The starting design is an antibody Fv that sits against a helix-turn-helix domain protein, mostly through its heavy-chain loops, with help from CDR-L3. Every structure and outcome here comes from computation, and none has been tested experimentally.

Target: MKGEDKLSFPENLARLQTERGETNYRLAKEIDVSQTSIKNWKESVCRPHPRQVKKLAKHYGVTVDVLLKSSDGQ

Starting design: VH: QVQLQQWGAGLLKPSETLSLTCGVYGESSGYYLWSWVRQPPGKRLEWIGEIDNDGRTYYHPSLKSRVTISLDMSKNQFSLNLTSVTAADTAVYFCAREDLEEDPRLDPWGQGTLVTVSS VL: DIQMTQSPSFVSASVGDRVTITCRASQGISDDLAWYQQKPGKAPKLVIYAADKLESGVPSRFSGSGSGTEFTLTISSLQPEDFATYYCQHSKNSVSFGQGTKLEIK

Computed backbone of the complex, before any changes:
Amino acid sequence: MKGEDKLSFPENLARLQTERGETNYRLAKEIDVSQTSIKNWKESVCRPHPRQVKKLAKHYGVTVDVLLKSSDGQ
Amino acid sequence: QVQLQQWGAGLLKPSETLSLTCGVYGESSGYYLWSWVRQPPGKRLEWIGEIDNDGRTYYHPSLKSRVTISLDMSKNQFSLNLTSVTAADTAVYFCAREDLEEDPRLDPWGQGTLVTVSS
Amino acid sequence: DIQMTQSPSFVSASVGDRVTITCRASQGISDDLAWYQQKPGKAPKLVIYAADKLESGVPSRFSGSGSGTEFTLTISSLQPEDFATYYCQHSKNSVSFGQGTKLEIK
């Protein structure tokens, strides 16, 4: 099965969000997206646009690589 | 210190396909968007679209039925094809880069190519 | 998408004048705004990014300010080489430019 990098992004997003104790509502407001977008990203329904990934990275103070890649390497 | 240089034919007839290539020179590893922007004579800059390092493309809705942007990592080049051109497509065309790890901006830019579509 | 509207569209000023150009975004964009200078026949050149950060090599007479929806570019003492058209730019899922402000020297 392909897509381990895709699974890594939803898990990374969920982890960072949980570490901050923030709701989908709060995150959606902070990066100017819908709560549905955040739900769909975490459930792997769709991929965020690269600039939305950038906004998430800036919001959490991490690099784009931290969001997109697993630490477990392929 | 990345530099962009672009090339392609600058004179087209209606219905032909515009084809431009942008070469990327210098350090280029990282997370980037590779963009095409055009400027009709005397008018504002108009974003055409972009391609990311994974080959995903994003096009302006008004052009997406006619535009194709391609990336060739082995040659460090990306290209623009715009089909079925008309006089309205006459513009200076620029390639540009956005670094996804930095504050939003297009830098560097290619030198520009005037494309004229005869009426 | 976020529309970027510049004012004024045209400025005529003398060397030494202070010039201010405004850019308005149709939605809040925090400080994610860039300013470009473009001279005839040339590619745009980055002047300001992140609303107020001066690009390396750009003279300190250029400054930017603003956040949210209203932004300004200021040239504190206009020089002959500052004759150009200035564009603001923001991107979300697509790239948006203002319509430009053409700065001419009297």

Numbering is sequential along each chain; binder residues are marked heavy or light, and unmarked residues are the target's. The site runs from the loop at R47–H49 into helices bearing P50, R51, K54 and V64. Heavy L33, D52, Y58 and L100 surround P50, heavy E50 and E98 form salt bridges with R51, and heavy D54 pairs with R47.

## Round 1: CDR-H1 and CDR-H2

With heavy Y31F/E50T, is the binder predicted to become less sticky? Yes, less sticky, and it no longer settles into a reliable pose.

Heavy Y31 lies against V64, D65 and L68 and hydrogen-bonds to D65, which phenylalanine's side chain cannot do. Threonine, meanwhile, lacks the charge that pairs heavy E50 with R51. Either loss could be responsible.

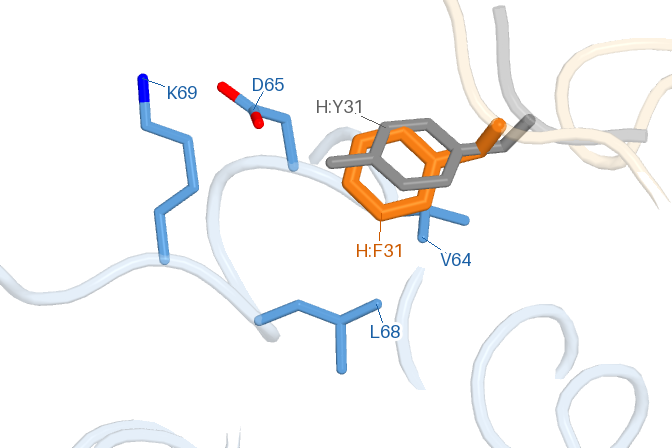
Heavy Y31F beside V64, D65, L68 and K69, with the old side chain gray, the new one orange and target residues blue. The close-ups each come from a single predicted structure, whose polar contacts are dashed; some don't hold up in repeat predictions, and the text doesn't count them.

## Round 2: CDR-L3

Before light V95I goes on the order sheet, is it expected to hurt binding? No, it helps, and this becomes the best design so far.

Valine and isoleucine both merely graze R51. Elsewhere, heavy Y31 shifts from D65 toward P50, but the contacts offer no clear explanation.

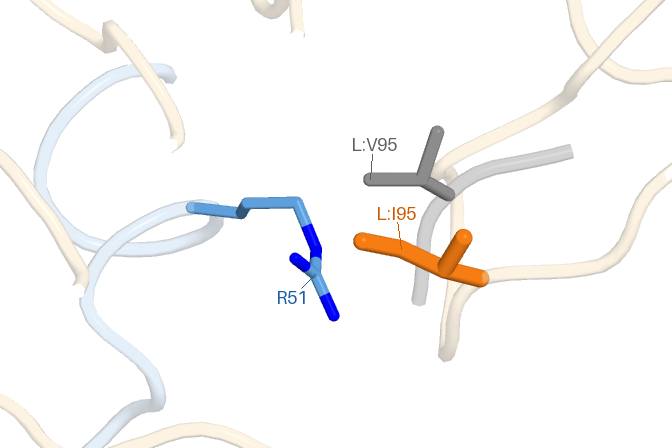
Light V95I beside R51.

## Round 3: CDR-H2 and CDR-L3

Is the target predicted to be held less tightly after heavy Y58F with light N93T? No, more tightly, and both mutations are kept.

Phenylalanine rests on H49 and P50 as tyrosine does, so the hydroxyl looks dispensable. At light 93, a backbone hydrogen bond moves from R51 to H49, and threonine nestles against H49 and Q52. That closer fit may help, though neither mutation is tested alone.

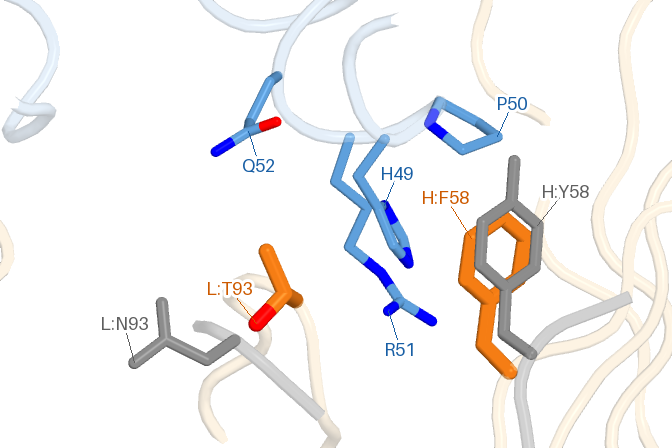
Heavy Y58F and light N93T with H49, P50, R51 and Q52.

## Round 4: CDR-H2

What happens to predicted binding when the binder carries heavy R56E? It deteriorates sharply.

Glutamate replaces a like-charge pairing with a salt bridge to R47, which sounds attractive. But arginine also lies along R47 and donates a hydrogen bond to the P48 backbone. These contacts vanish, as does heavy E101's hold on V64. Arginine's fit apparently outweighs its charge.

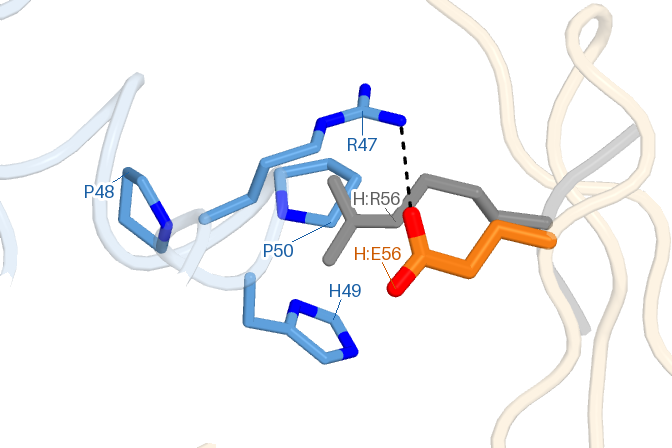
Heavy R56E with R47, P48, H49 and P50.

## Round 5: CDR-H3 and CDR-L3

Does heavy L100I with light T93A make the modelled binder less sticky? Yes, much less.

Isoleucine, branching nearer the backbone than leucine, keeps P50 but trades R51 for V64. Alanine retains the backbone bond to H49 yet loses threonine's packing against H49 and Q52. Side-chain shape may matter at either position.

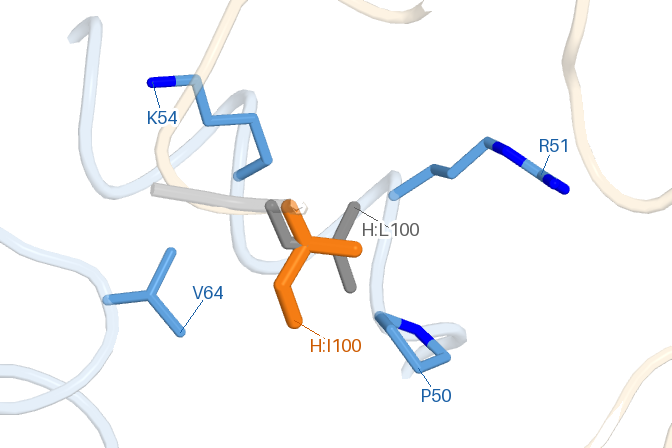
Heavy L100I with P50, R51, K54 and V64.

## Round 6: CDR-H2 and CDR-L3

Should we expect heavy F58N with light S91E to hurt binding? Yes, predicted binding suffers badly, and no dependable pose emerges.

Asparagine removes the ring covering H49 and P50. Glutamate might seem a natural partner for R51, but it could crowd the space where the small light S91 sits.

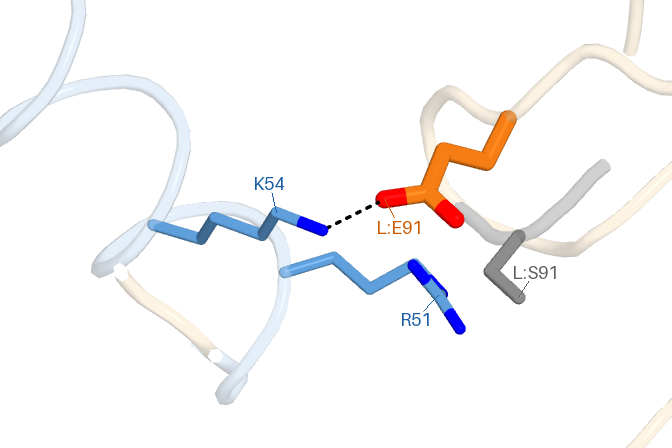
Light S91E near R51 and K54.

## Round 7: CDR-L3

Will the modelled grip loosen after light T93L/I95W? Yes, the target is held less tightly.

Leucine still meets H49 and Q52 and adds a backbone bond to R51, while tryptophan leans on R51 as isoleucine does. However, heavy L100 and light K92 lose touch with R51, so the extra bulk may disturb its surroundings.

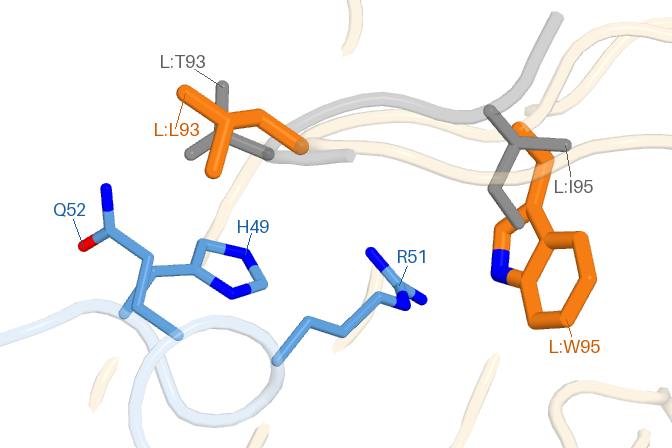
Light T93L/I95W with H49, R51 and Q52.

## Round 8: CDR-L3

What does light I95H do to predicted binding? It probably deteriorates.

Histidine keeps the packing against R51 and adds a hydrogen bond, while light Q27 loses its bond to D32. Perhaps a ring fits poorly here, but the contacts leave the cause unclear.

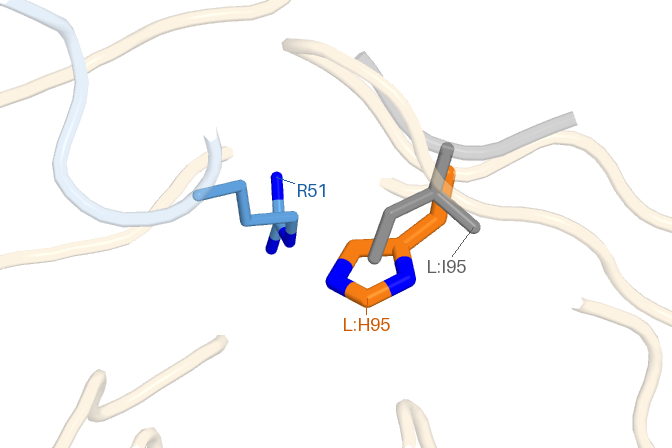
Light I95H beside R51.

## Round 9: The heavy-chain loops

With heavy Y31E/D54P/L100Y, is the binder expected to be less sticky? Yes, far less, with no convincing pose.

Glutamate puts charge where heavy Y31 meets the nonpolar V64 and L68. Proline gives up the R47 salt bridge, and tyrosine adds bulk where leucine fits against P50 and R51. The blame cannot be divided.

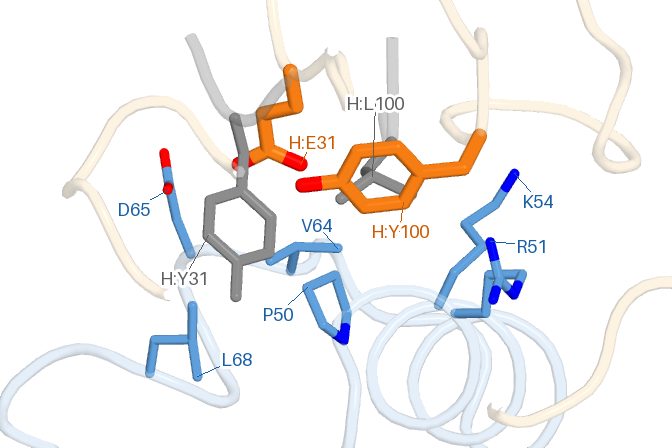
Heavy L100Y and Y31E with P50, R51, K54, V64, D65 and L68.

## Round 10: CDR-H3 and CDR-L3

Before ordering heavy L100F with light T93R, should we predict harm to binding? Yes, severe harm, and the pose becomes uncertain.

Phenylalanine may be too large for leucine's place against P50 and R51. Arginine replaces the compact threonine at H49 and Q52, bringing positive charge to an already basic surface.

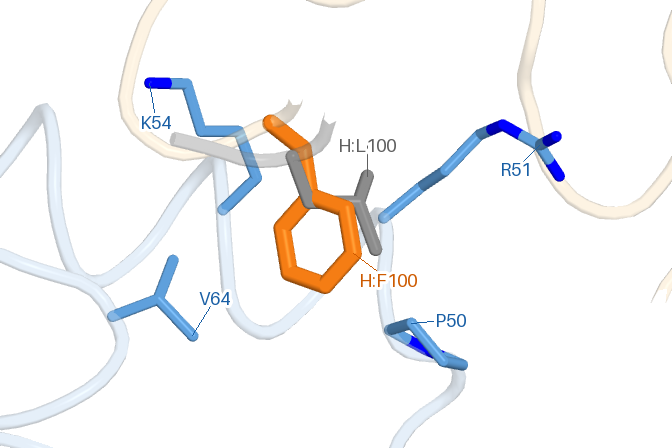
Heavy L100F with P50, R51, K54 and V64.

## Round 11: CDR-H2 and CDR-H3

Is the target predicted to be bound less tightly after heavy R56W/F58N/E101W? Yes, much less tightly, without a trustworthy pose.

Arginine's fit along R47 and P48 and phenylalanine's cover over H49 and P50 go together. A bulky ring also replaces the glutamate that hydrogen-bonds to the V64 and D65 backbone. Any of these could contribute.

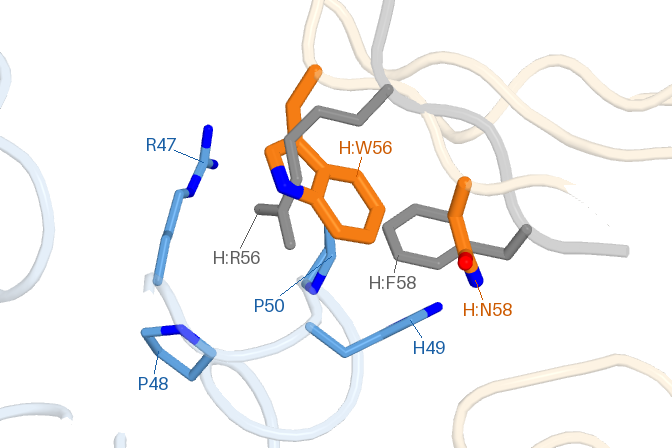
Heavy R56W/F58N with R47, P48, H49 and P50.

## Round 12: CDR-H3

What happens to predicted binding with heavy E101S? It stays about level, and the best design so far stands.

Serine gives up glutamate's contacts with V64 and D65, and its backbone bonds to K54 instead. Either that compensates, or the original contacts contribute little.

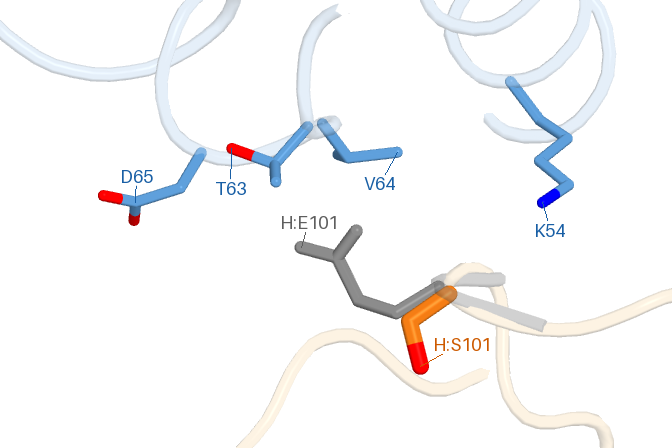
Heavy E101S with K54, T63, V64 and D65.

## Round 13: CDR-H2 and CDR-H3

Does heavy D52L/L100Q leave the modelled binder less sticky? Yes, by a wide margin.

Both new residues still touch P50, but heavy 100 and L33 lose R51, and heavy E101 loses its bonds to V64 and D65. A new salt bridge from heavy E98 to K54 does not rescue the design. Polar glutamine may replace leucine poorly, though heavy D52L could also be responsible.

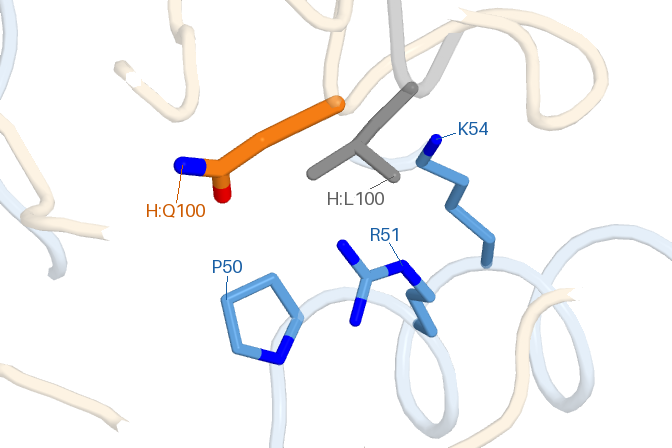
Heavy L100Q with P50, R51 and K54.

## Round 14: CDR-H3 and CDR-L3

Is heavy P104T with light K92D/I95V expected to hurt binding? No, it helps, and all three mutations carry forward.

Threonine hydrogen-bonds to K54, where proline has no lasting contact. Heavy E98 and L100 also engage K54, the leucine leaving R51. Aspartate sacrifices lysine's salt bridge to D32 but keeps the backbone bond to R51, and its charge may suit this basic face. Light 95 returns to valine, only brushing R51. Gathering around K54 plausibly helps, but no single mutation can claim the gain.

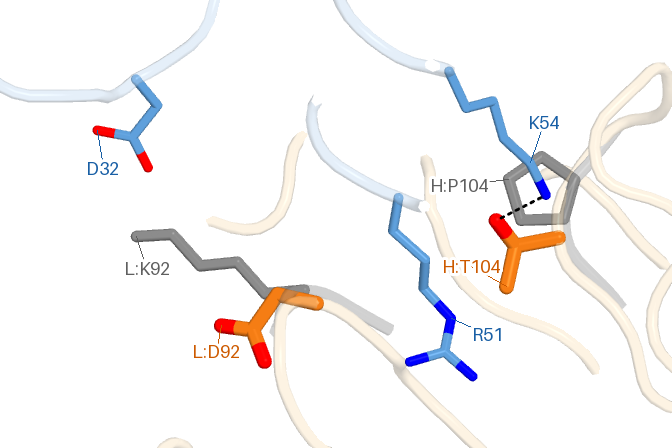
Light K92D and heavy P104T with D32, R51 and K54.

## Round 15: CDR-H1, CDR-H2 and CDR-L3

Will predicted binding be less tight after heavy Y31H/R56K with light S94T? Yes, less tight.

Histidine preserves tyrosine's contacts with V64, D65 and L68, and light 94 hardly reaches R51 either way. Lysine keeps the like charge near R47 while losing arginine's packing and its bond to P48. That makes it the likeliest cause, consistent with round 4.

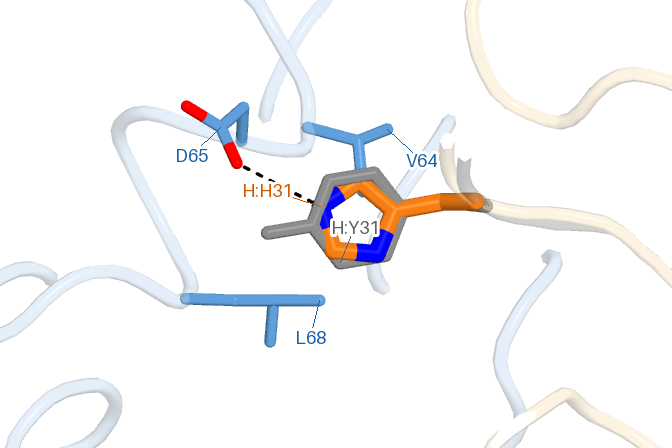
Heavy Y31H with V64, D65 and L68.

## Round 16: CDR-H1 and CDR-H3

What becomes of predicted binding with heavy Y31F/E102Q? It probably stays level, so neither mutation is kept.

Phenylalanine loses the hydrogen bond to D65 but keeps the packing, and glutamine preserves the backbone bond to K54. Light D92 gains a salt bridge to K55, while heavy L100 leaves K54. This points toward heavy E50T as the trouble in round 1, although the surrounding design differs.

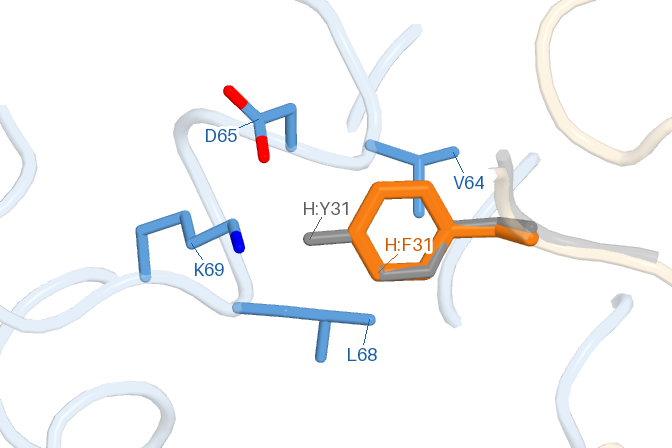
Heavy Y31F with V64, D65, L68 and K69.

## The resulting design

The overall best comes from round 14 and carries heavy Y58F/P104T and light K92D/N93T. It has a confidently modelled interface and is predicted to bind far better than the start.

Final design: VH: QVQLQQWGAGLLKPSETLSLTCGVYGESSGYYLWSWVRQPPGKRLEWIGEIDNDGRTFYHPSLKSRVTISLDMSKNQFSLNLTSVTAADTAVYFCAREDLEEDTRLDPWGQGTLVTVSS VL: DIQMTQSPSFVSASVGDRVTITCRASQGISDDLAWYQQKPGKAPKLVIYAADKLESGVPSRFSGSGSGTEFTLTISSLQPEDFATYYCQHSDTSVSFGQGTKLEIK

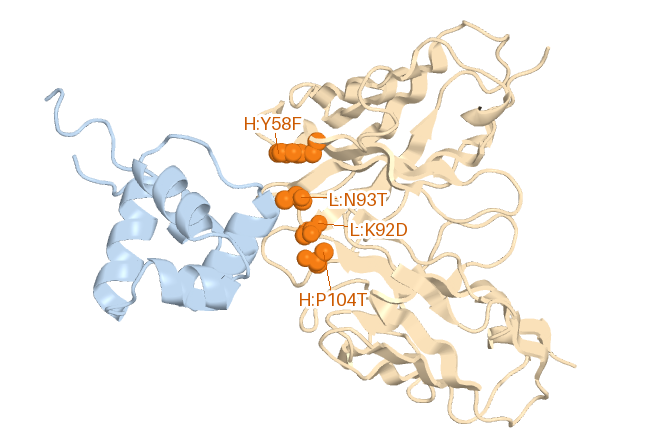
The whole final complex, with the target pale blue, the binder pale orange and side chains that differ from the start as orange spheres.

So what does this target want? The predictions favor acidic partners for its basic residues: heavy E50 and E98 at R51, heavy E98 and the polar T104 at K54, heavy D54 at R47, and light D31 at K58. Heavy 56 is the exception, where arginine appears to earn its place by packing and by bonding to P48.

They also favor close-fitting shapes: leucine at heavy 100 against P50, an aromatic ring at heavy 58 over H49 and P50, threonine at light 93, and a ring at heavy 31 over V64 and L68. The heavy 31 hydroxyl and the glutamates at heavy 101 and 102 look negotiable.

The predictions argue against glutamate at heavy 56 and histidine at light 95. More tentatively, since these mutations come in combinations, they discourage replacing heavy E50 or L100, removing the ring at heavy 58, and crowding CDR-L3 around R51.